# Editing a nanobody against an Apatococcus pyruvate kinase domain

The target is a pyruvate kinase C-terminal domain-containing protein from Apatococcus, possibly just one domain of it.

Target sequence: MFAYHATTMANTVKSCLLVFSRKGNMPALMSHYRPDFPIYTFTEDVHVQRRMAMYHGVTALQIDFKPDAESTFDAAIEELKARGFLRGGQLVAIVQSGRDPIWRAASTHAIQVKRVPDDPVVQSSIDD

Starting nanobody, numbered sequentially along the chain: QVQLQESGGGLVQAGGSLRLSCAASGGISNLVYMAWFRQAPGKAREFAAGISLIVDFTDYEDSVKGRFTISRDNAKNTMYLQMNSLKPEDTAVYYCAAVELTGGTVTINRDNYDYWGKGTQVTVSS

Folding the sequences together gives this model.
Amino acid sequence: MFAYHATTMANTVKSCLLVFSRKGNMPALMSHYRPDFPIYTFTEDVHVQRRMAMYHGVTALQIDFKPDAESTFDAAIEELKARGFLRGGQLVAIVQSGRDPIWRAASTHAIQVKRVPDDPVVQSSIDD
Amino acid sequence: QVQLQESGGGLVQAGGSLRLSCAASGGISNLVYMAWFRQAPGKAREFAAGISLIVDFTDYEDSVKGRFTISRDNAKNTMYLQMNSLKPEDTAVYYCAAVELTGGTVTINRDNYDYWGKGTQVTVSS
């Protein structure tokens, strides 16, 4: 384990940005290429994911987008938790691409804020 | 309970500058977004600028973009609005507003604010 994990742990109480985009037109929604907070970008297409992974400060992941936005947000959050990038109680800001809408009208000026769920059933399996 | 207190309003000549402050106090740990609204005489209150308390994310109404700058000081729990190149049509009562996350999710837009200040008058003379 190298210093990156120690720095990430010190920053885990801060929020991060989740961005959902089919075509990777992130620059239109991200006015800041070099933010001081983590950006996690999700797309369905592995080629788009690979292209987005080239941007500084961006972690790009491939997931399948579900028919409803909330289920997709939950799946993305659990994926980041599984990778150790998020933990319960953290706040995340969620932005959808305005030029490439998925679940909402393109002209909407809304962002969402969501608290990452705790894992309340730590002993759902009897293996401790 | 959250309390919002605006300050910095006053009278200023057209072309001048003014800086508004909004201090937040009380149970502020769940605030996630703050904004400035303004209400000109005889008009509905309208969104002017907003800022996320979670990431560096700002939003501006078109009529103020490039002239107004919203910012925050997390150590002082204070939001600011720097207003430059002021015009007589900027004359209004300016309100601070805030959004609280009390459940699992909140959508931030230009309508659903949980807390409001009492407002500060800005008057721009020609």
């Amino acid at each position: 384990m190298f210093a990156y994990h120690a720095t990430t742990m010190a920053n885990t109480v801060k929020s991060c940005l989740l961005v959902f985009s089919r075509k990777g037109n992130m620059p239109a929604l991200m006015s800041h290429y070099r933010p001081d907070f983590p950006i996690y970008t999700f797309t369905e297409d592995v080629h788009v994911q690979r292209r987005m992974a080239m941007y500084h400060g961006v972690t790009a992941l491939q997931i399948d987008f579900k028919p409803d936005a909330e289920s997709t947000f939950d799946a993305a959050i659990e994926e980041l938790k599984a990778r150790g990038f998020l933990r319960g109680g953290q706040l995340v800001a969620i932005v959808q691409s305005g030029r490439d809408p998925i679940w909402r009208a393109a002209s909407t000026h809304a962002i969402q804020v969501k608290r990452v769920p705790d894992d309340p059933v730590v002993q759902s399996s009897i293996d401790d | 309970q959250v309390q919002l207190q605006e300050s910095g309003g006053g009278l200023v000549q057209a072309g001048g500058s003014l800086r508004l402050s909004c201090a937040a106090s009380g149970g502020i740990s769940n605030l996630v977004y703050m904004a400035w609204f303004r209400q000109a005489p005889g008009k509905a209150r309208e969104f002017a600028a907003g800022i996320s308390l979670i990431v560096d994310f700002t939003d501006y109404e078109d009529s103020v973009k490039g002239r107004f700058t919203i910012s925050r000081d997390n150590a002082k729990n204070t939001m600011y609005l720097q207003m430059n190149s002021l015009k007589p049509e900027d004359t209004a009562v300016y309100y601070c507003a805030a959004v609280e996350l009390t459940g699992g999710t909140v959508t931030i837009n230009r309508d659903n604010y949980d807390y409001w200040g009492k407002g500060t008058q800005v008057t721009v003379s020609s």

All structures and binding effects here are computed, and only experiments could confirm them.

## Design 1

What happens with tyrosine in place of the nanobody's Phe57, a CDR2 residue resting against target Ile111?

Predicted binding is weaker, so the parent sequence, the best so far, stays. No reliable pose emerges, but the added hydroxyl may be hard to accommodate on a nonpolar surface.

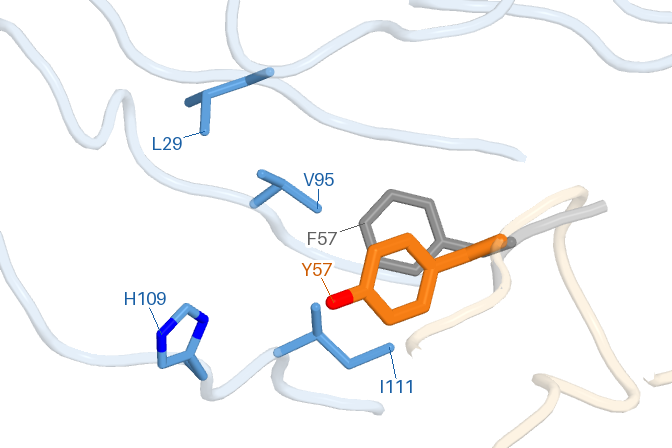
Tyrosine in place of Phe57, laid onto the parent's pose near target Val95, His109 and Ile111, with the old side chain gray, the new orange and the target blue. In every panel, a dashed line is a polar contact in that particular model; the text counts only contacts that most of the models share.

## Design 2

In CDR3, Val106 makes a backbone hydrogen bond with target Val113. How does leucine fare in its place?

This design is less likely to bind, by the model, and its placement is uncertain. Valine branches close to the backbone and favors extended strands, so it may support this pairing better.

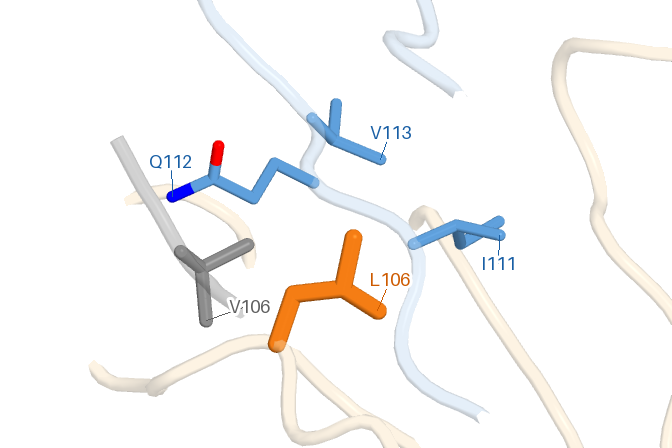
Leucine in place of Val106, overlaid on the parent's pose beside target Ile111, Gln112 and Val113.

## Design 3

Nanobody Asn30 and Val32 in CDR1 respectively graze target Arg115 and pack against target Val113, while Asp56 in CDR2 leans on target Phe37. What follows from glutamate in place of Asn30, threonine in place of Val32 and glycine in place of Asp56?

The combination is predicted to diminish binding. Without a dependable pose, the loss cannot be assigned to any one edit.

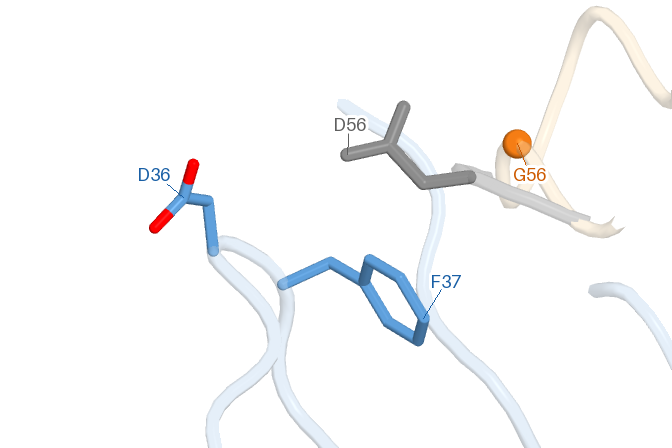
Glycine in place of Asp56, overlaid on the parent's pose near target Asp36 and Phe37.

## Design 4

Ile54 in CDR2 nestles against target Ser15, Leu91 and Val113. What does histidine in its place do?

Predicted binding weakens, and the model cannot settle on a pose. A flat, polar ring probably matches this largely hydrophobic patch poorly.

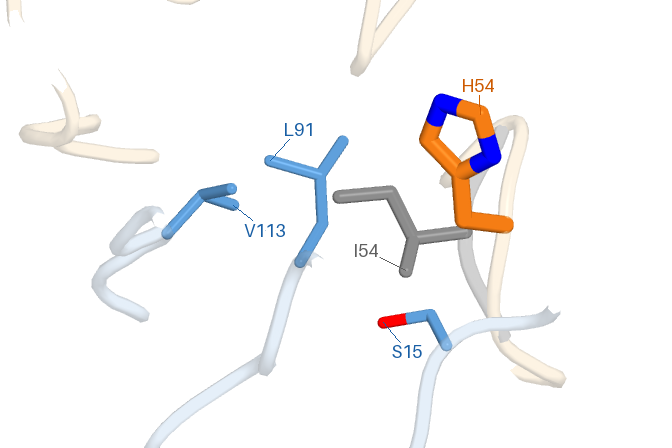
Histidine in place of Ile54, overlaid on the parent's pose with target Ser15, Leu91 and Val113.

## Design 5

What about tryptophan alone in place of Asn30, the CDR1 residue that brushes target Arg115?

By the model, binding becomes less likely. Tryptophan can stack against arginine, but no trustworthy pose shows that here, and the cause remains unclear.

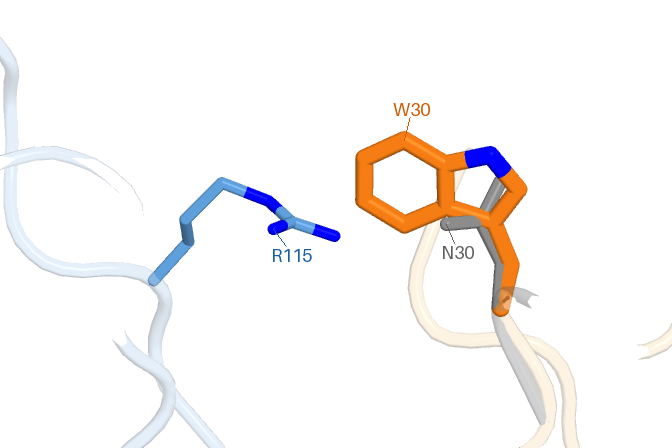
Tryptophan in place of Asn30, overlaid on the parent's pose near target Arg115.

## Design 6

How does valine in place of Ile54 affect the nanobody, given that residue's packing on target Ser15, Leu91 and Val113?

The edit is predicted to diminish binding and leaves the pose in doubt. Since both histidine and the slightly smaller valine fall short, the site seems to need isoleucine's shape as well as its hydrophobicity.

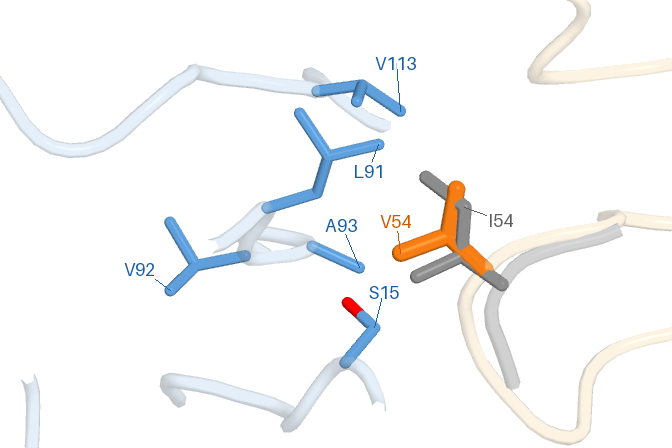
Valine in place of Ile54, overlaid on the parent's pose among target Ser15, Leu91, Ala93 and Val113.

## Design 7

Asp56 in CDR2 lies against target Phe37. What is the effect of glycine in its place, this time alone?

Predicted binding is about the same, and the parent sequence is retained. The nanobody shifts, leaving Gly56 just grazing target Thr7. Ile54 loses its packing on target Ser15, and Thr107 its hydrogen bond to target Gln112. Aspartate apparently contributes little, which suggests that the CDR1 edits had a part in the result of design 3.

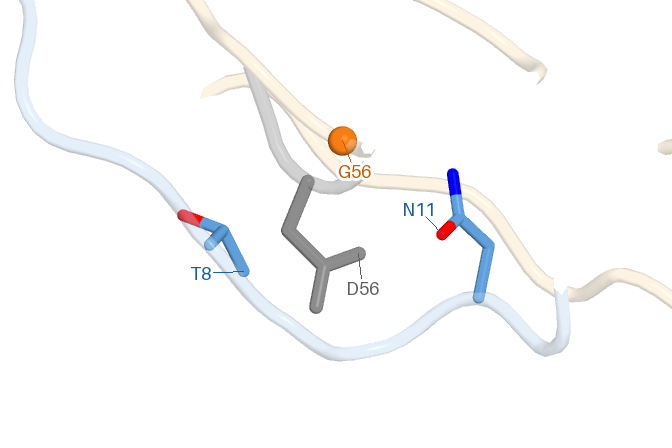
Glycine in place of Asp56, with the parent laid onto the new pose, near target Thr8 and Asn11.

## Design 8

And with tyrosine in place of Asp56, the same neighbor of target Phe37?

Predicted binding is stronger, and this becomes the parent sequence. Tyr56 also packs on target Phe37, where an aromatic ring plausibly offers more than a carboxylate or bare glycine. As the pose adjusts, nanobody Tyr33 gains packing on target Ile111 and Phe57 on target Val95. Thr107 no longer packs against target Gln112.

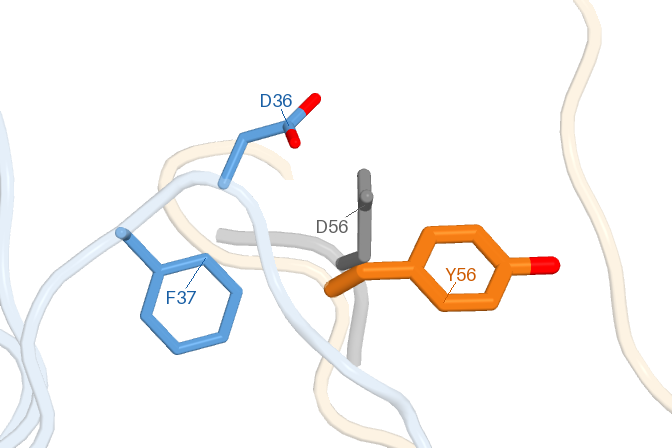
Tyrosine in place of Asp56, beside target Asp36 and Phe37.

## Design 9

Nanobody Ser29 in CDR1 and Asn109 in CDR3 have no lasting target contacts, while Gly104 in CDR3 makes a backbone hydrogen bond with target Arg115. What comes of glycine in place of Ser29, aspartate in place of Gly104 and arginine in place of Asn109?

Together they are predicted to boost binding, and all three are carried forward. In a shifted pose, Asp104 keeps the backbone bond and adds a salt bridge to target Arg115. Gly29 and Arg109 make no steady contact. The charge pair is a plausible explanation, though its effect is not isolated.

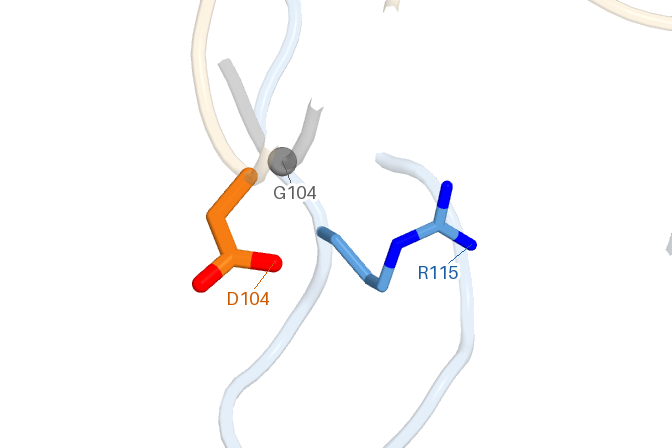
Aspartate in place of Gly104, next to target Arg115.

## Design 10

Nanobody Tyr56 now packs on target Tyr33 and Phe37. In CDR3, Leu101 skims target Leu91, Val113 and Arg115, and Asp104 holds its two links to that arginine. What happens with glycine in place of Tyr56, phenylalanine in place of Leu101 and glycine in place of Asp104?

Predicted binding is much weaker, so the parent sequence stands. Phe101 packs against all three residues that leucine skimmed, but Gly56 has no steady contact and Gly104 loses both links. The pose moves, with Thr107 regaining packing on target Gln112 and Ile54 leaving target Leu91. The losses probably outweigh the new packing, and phenylalanine's own effect is unknown.

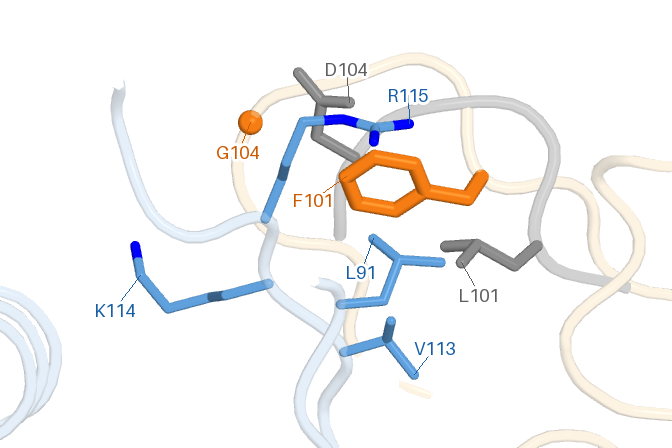
Phenylalanine in place of Leu101 and glycine in place of Asp104, near target Leu91, Val113, Lys114 and Arg115.

## Design 11

Leu101 in CDR3 only lightly touches target Leu91, Val113 and Arg115. How does lysine in its place fare?

The nanobody is far less likely to bind, by the model, and has no convincing pose. A positive charge may be unwelcome beside two hydrophobic side chains and an arginine.

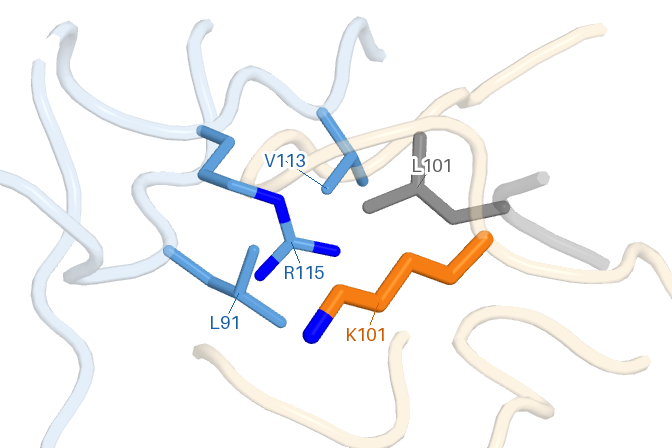
Lysine in place of Leu101, overlaid on the parent's pose near target Leu91, Val113 and Arg115.

## Design 12

Gly103 in CDR3 makes glancing contact with target Arg115. What does aspartate in its place bring?

It is predicted to diminish binding. Asp103 forms no salt bridge or other steady contact with the target. The loop may rely on glycine's flexibility, though the contacts do not establish this.

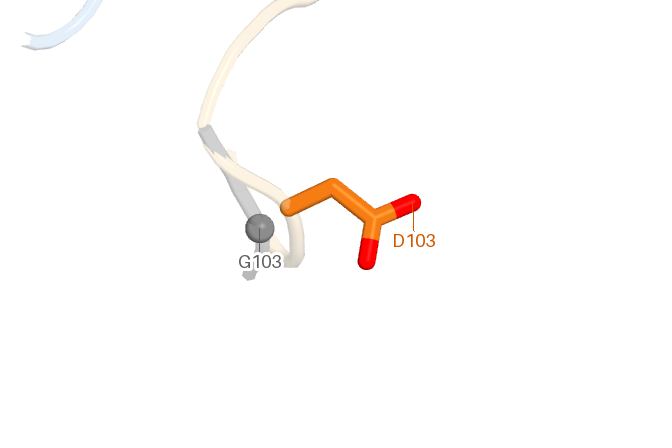
Aspartate in place of Gly103, with no target residue near enough to draw.

## Design 13

In CDR2, Val55 packs among target Ser15, Cys16, Leu17, Phe37 and Ala93. In CDR3, Gly103 brushes target Arg115, and Ile108 both packs on target Ile111 and hydrogen-bonds to its backbone. What results from tyrosine in place of Val55, tyrosine in place of Gly103 and lysine in place of Ile108?

Predicted binding falls steeply, with no credible pose. Crowding at position 55, a constrained loop at 103 or a charge against nonpolar surface at 108 could each contribute.

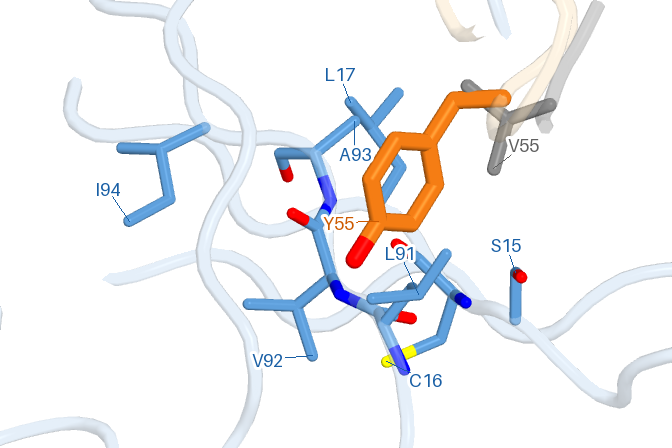
Tyrosine in place of Val55, overlaid on the parent's pose near target Ser15, Cys16, Leu17 and Ala93.

## Design 14

Ser52 in CDR2 just reaches target Ile111. What changes with valine in its place?

This design is more likely to bind, by the model, and becomes the parent sequence. The pose shifts, and Val52 lightly touches target Ala93 and Ile111. A nonpolar side chain may suit those neighbors, but such faint contacts only partly explain the gain.

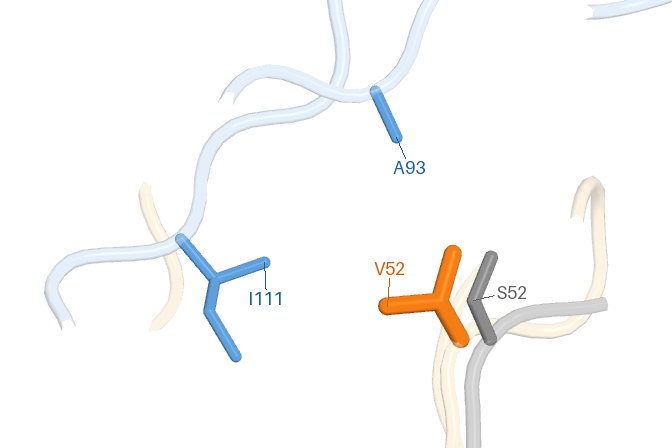
Valine in place of Ser52, near target Ala93 and Ile111.

## Design 15

Val55 in CDR2 now sits against target Ser15, Cys16 and Phe37. How does serine in its place compare?

Predicted binding is weaker, and valine stays. Ser55 packs only on target Phe37, although Ile54 gains a hydrogen bond involving the backbone with target Ser15, and Phe57 gains packing on target Leu17. The small, polar serine probably fills this site less well.

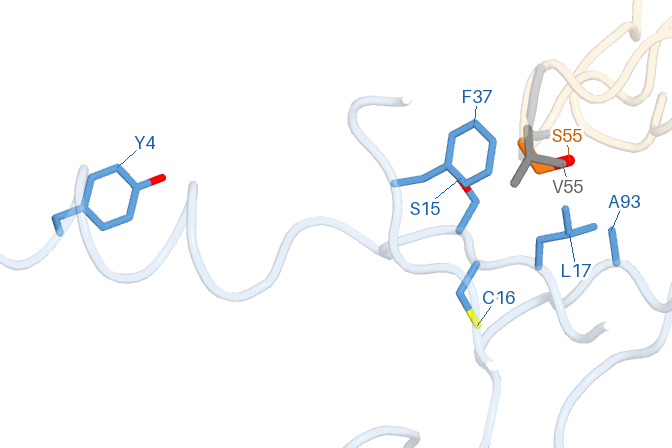
Serine in place of Val55, among target Ser15, Cys16, Leu17 and Phe37.

## What the predictions favor

Design 14 is the best overall, carrying Gly29, Val52, Tyr56, Asp104 and Arg109. Its predicted binding is much stronger than the starting nanobody's, with moderate confidence in the interface.

Final sequence: QVQLQESGGGLVQAGGSLRLSCAASGGIGNLVYMAWFRQAPGKAREFAAGIVLIVYFTDYEDSVKGRFTISRDNAKNTMYLQMNSLKPEDTAVYYCAAVELTGDTVTIRRDNYDYWGKGTQVTVSS

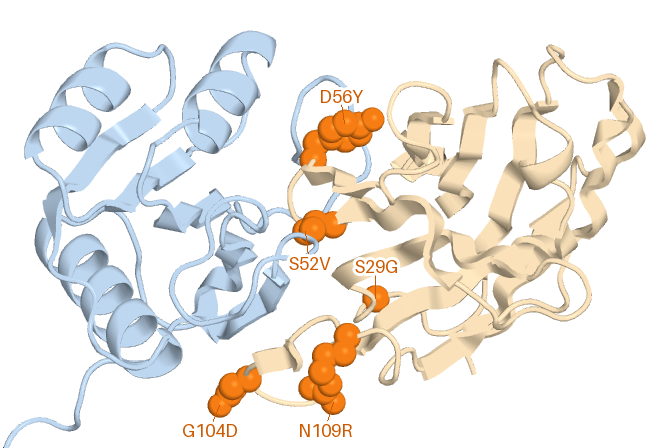
The final complex, with the target pale blue, the nanobody pale orange and side chains that differ from the start as orange spheres.

The predictions favor a hydrophobic CDR2. Isoleucine at 54 covers target Leu91, Ala93 and Val113, while valine at 55 and tyrosine at 56 meet target Phe37. Phenylalanine at 57 lies against target Met26, Met30, Val95, His109 and Ile111, and valine is preferred to serine at 52. From CDR1, Val32 and Tyr33 add packing on target Val113 and Ile111.

CDR3 supplies backbone pairing, with nanobody positions 104, 106 and 108 bonded to target Arg115, Val113 and Ile111. The favored side chains there are aspartate for the salt bridge, valine and isoleucine. Between them, nanobody Thr105 and Thr107 hydrogen-bond to target Lys114 and Gln112.

The model disfavors the more polar replacements tried at nanobody positions 54, 55 and 57, along with tryptophan at 30, lysine at 101 and aspartate at 103. Even conservative edits, such as valine at 54 or leucine at 106, lower predicted binding, so shape appears to matter alongside chemistry.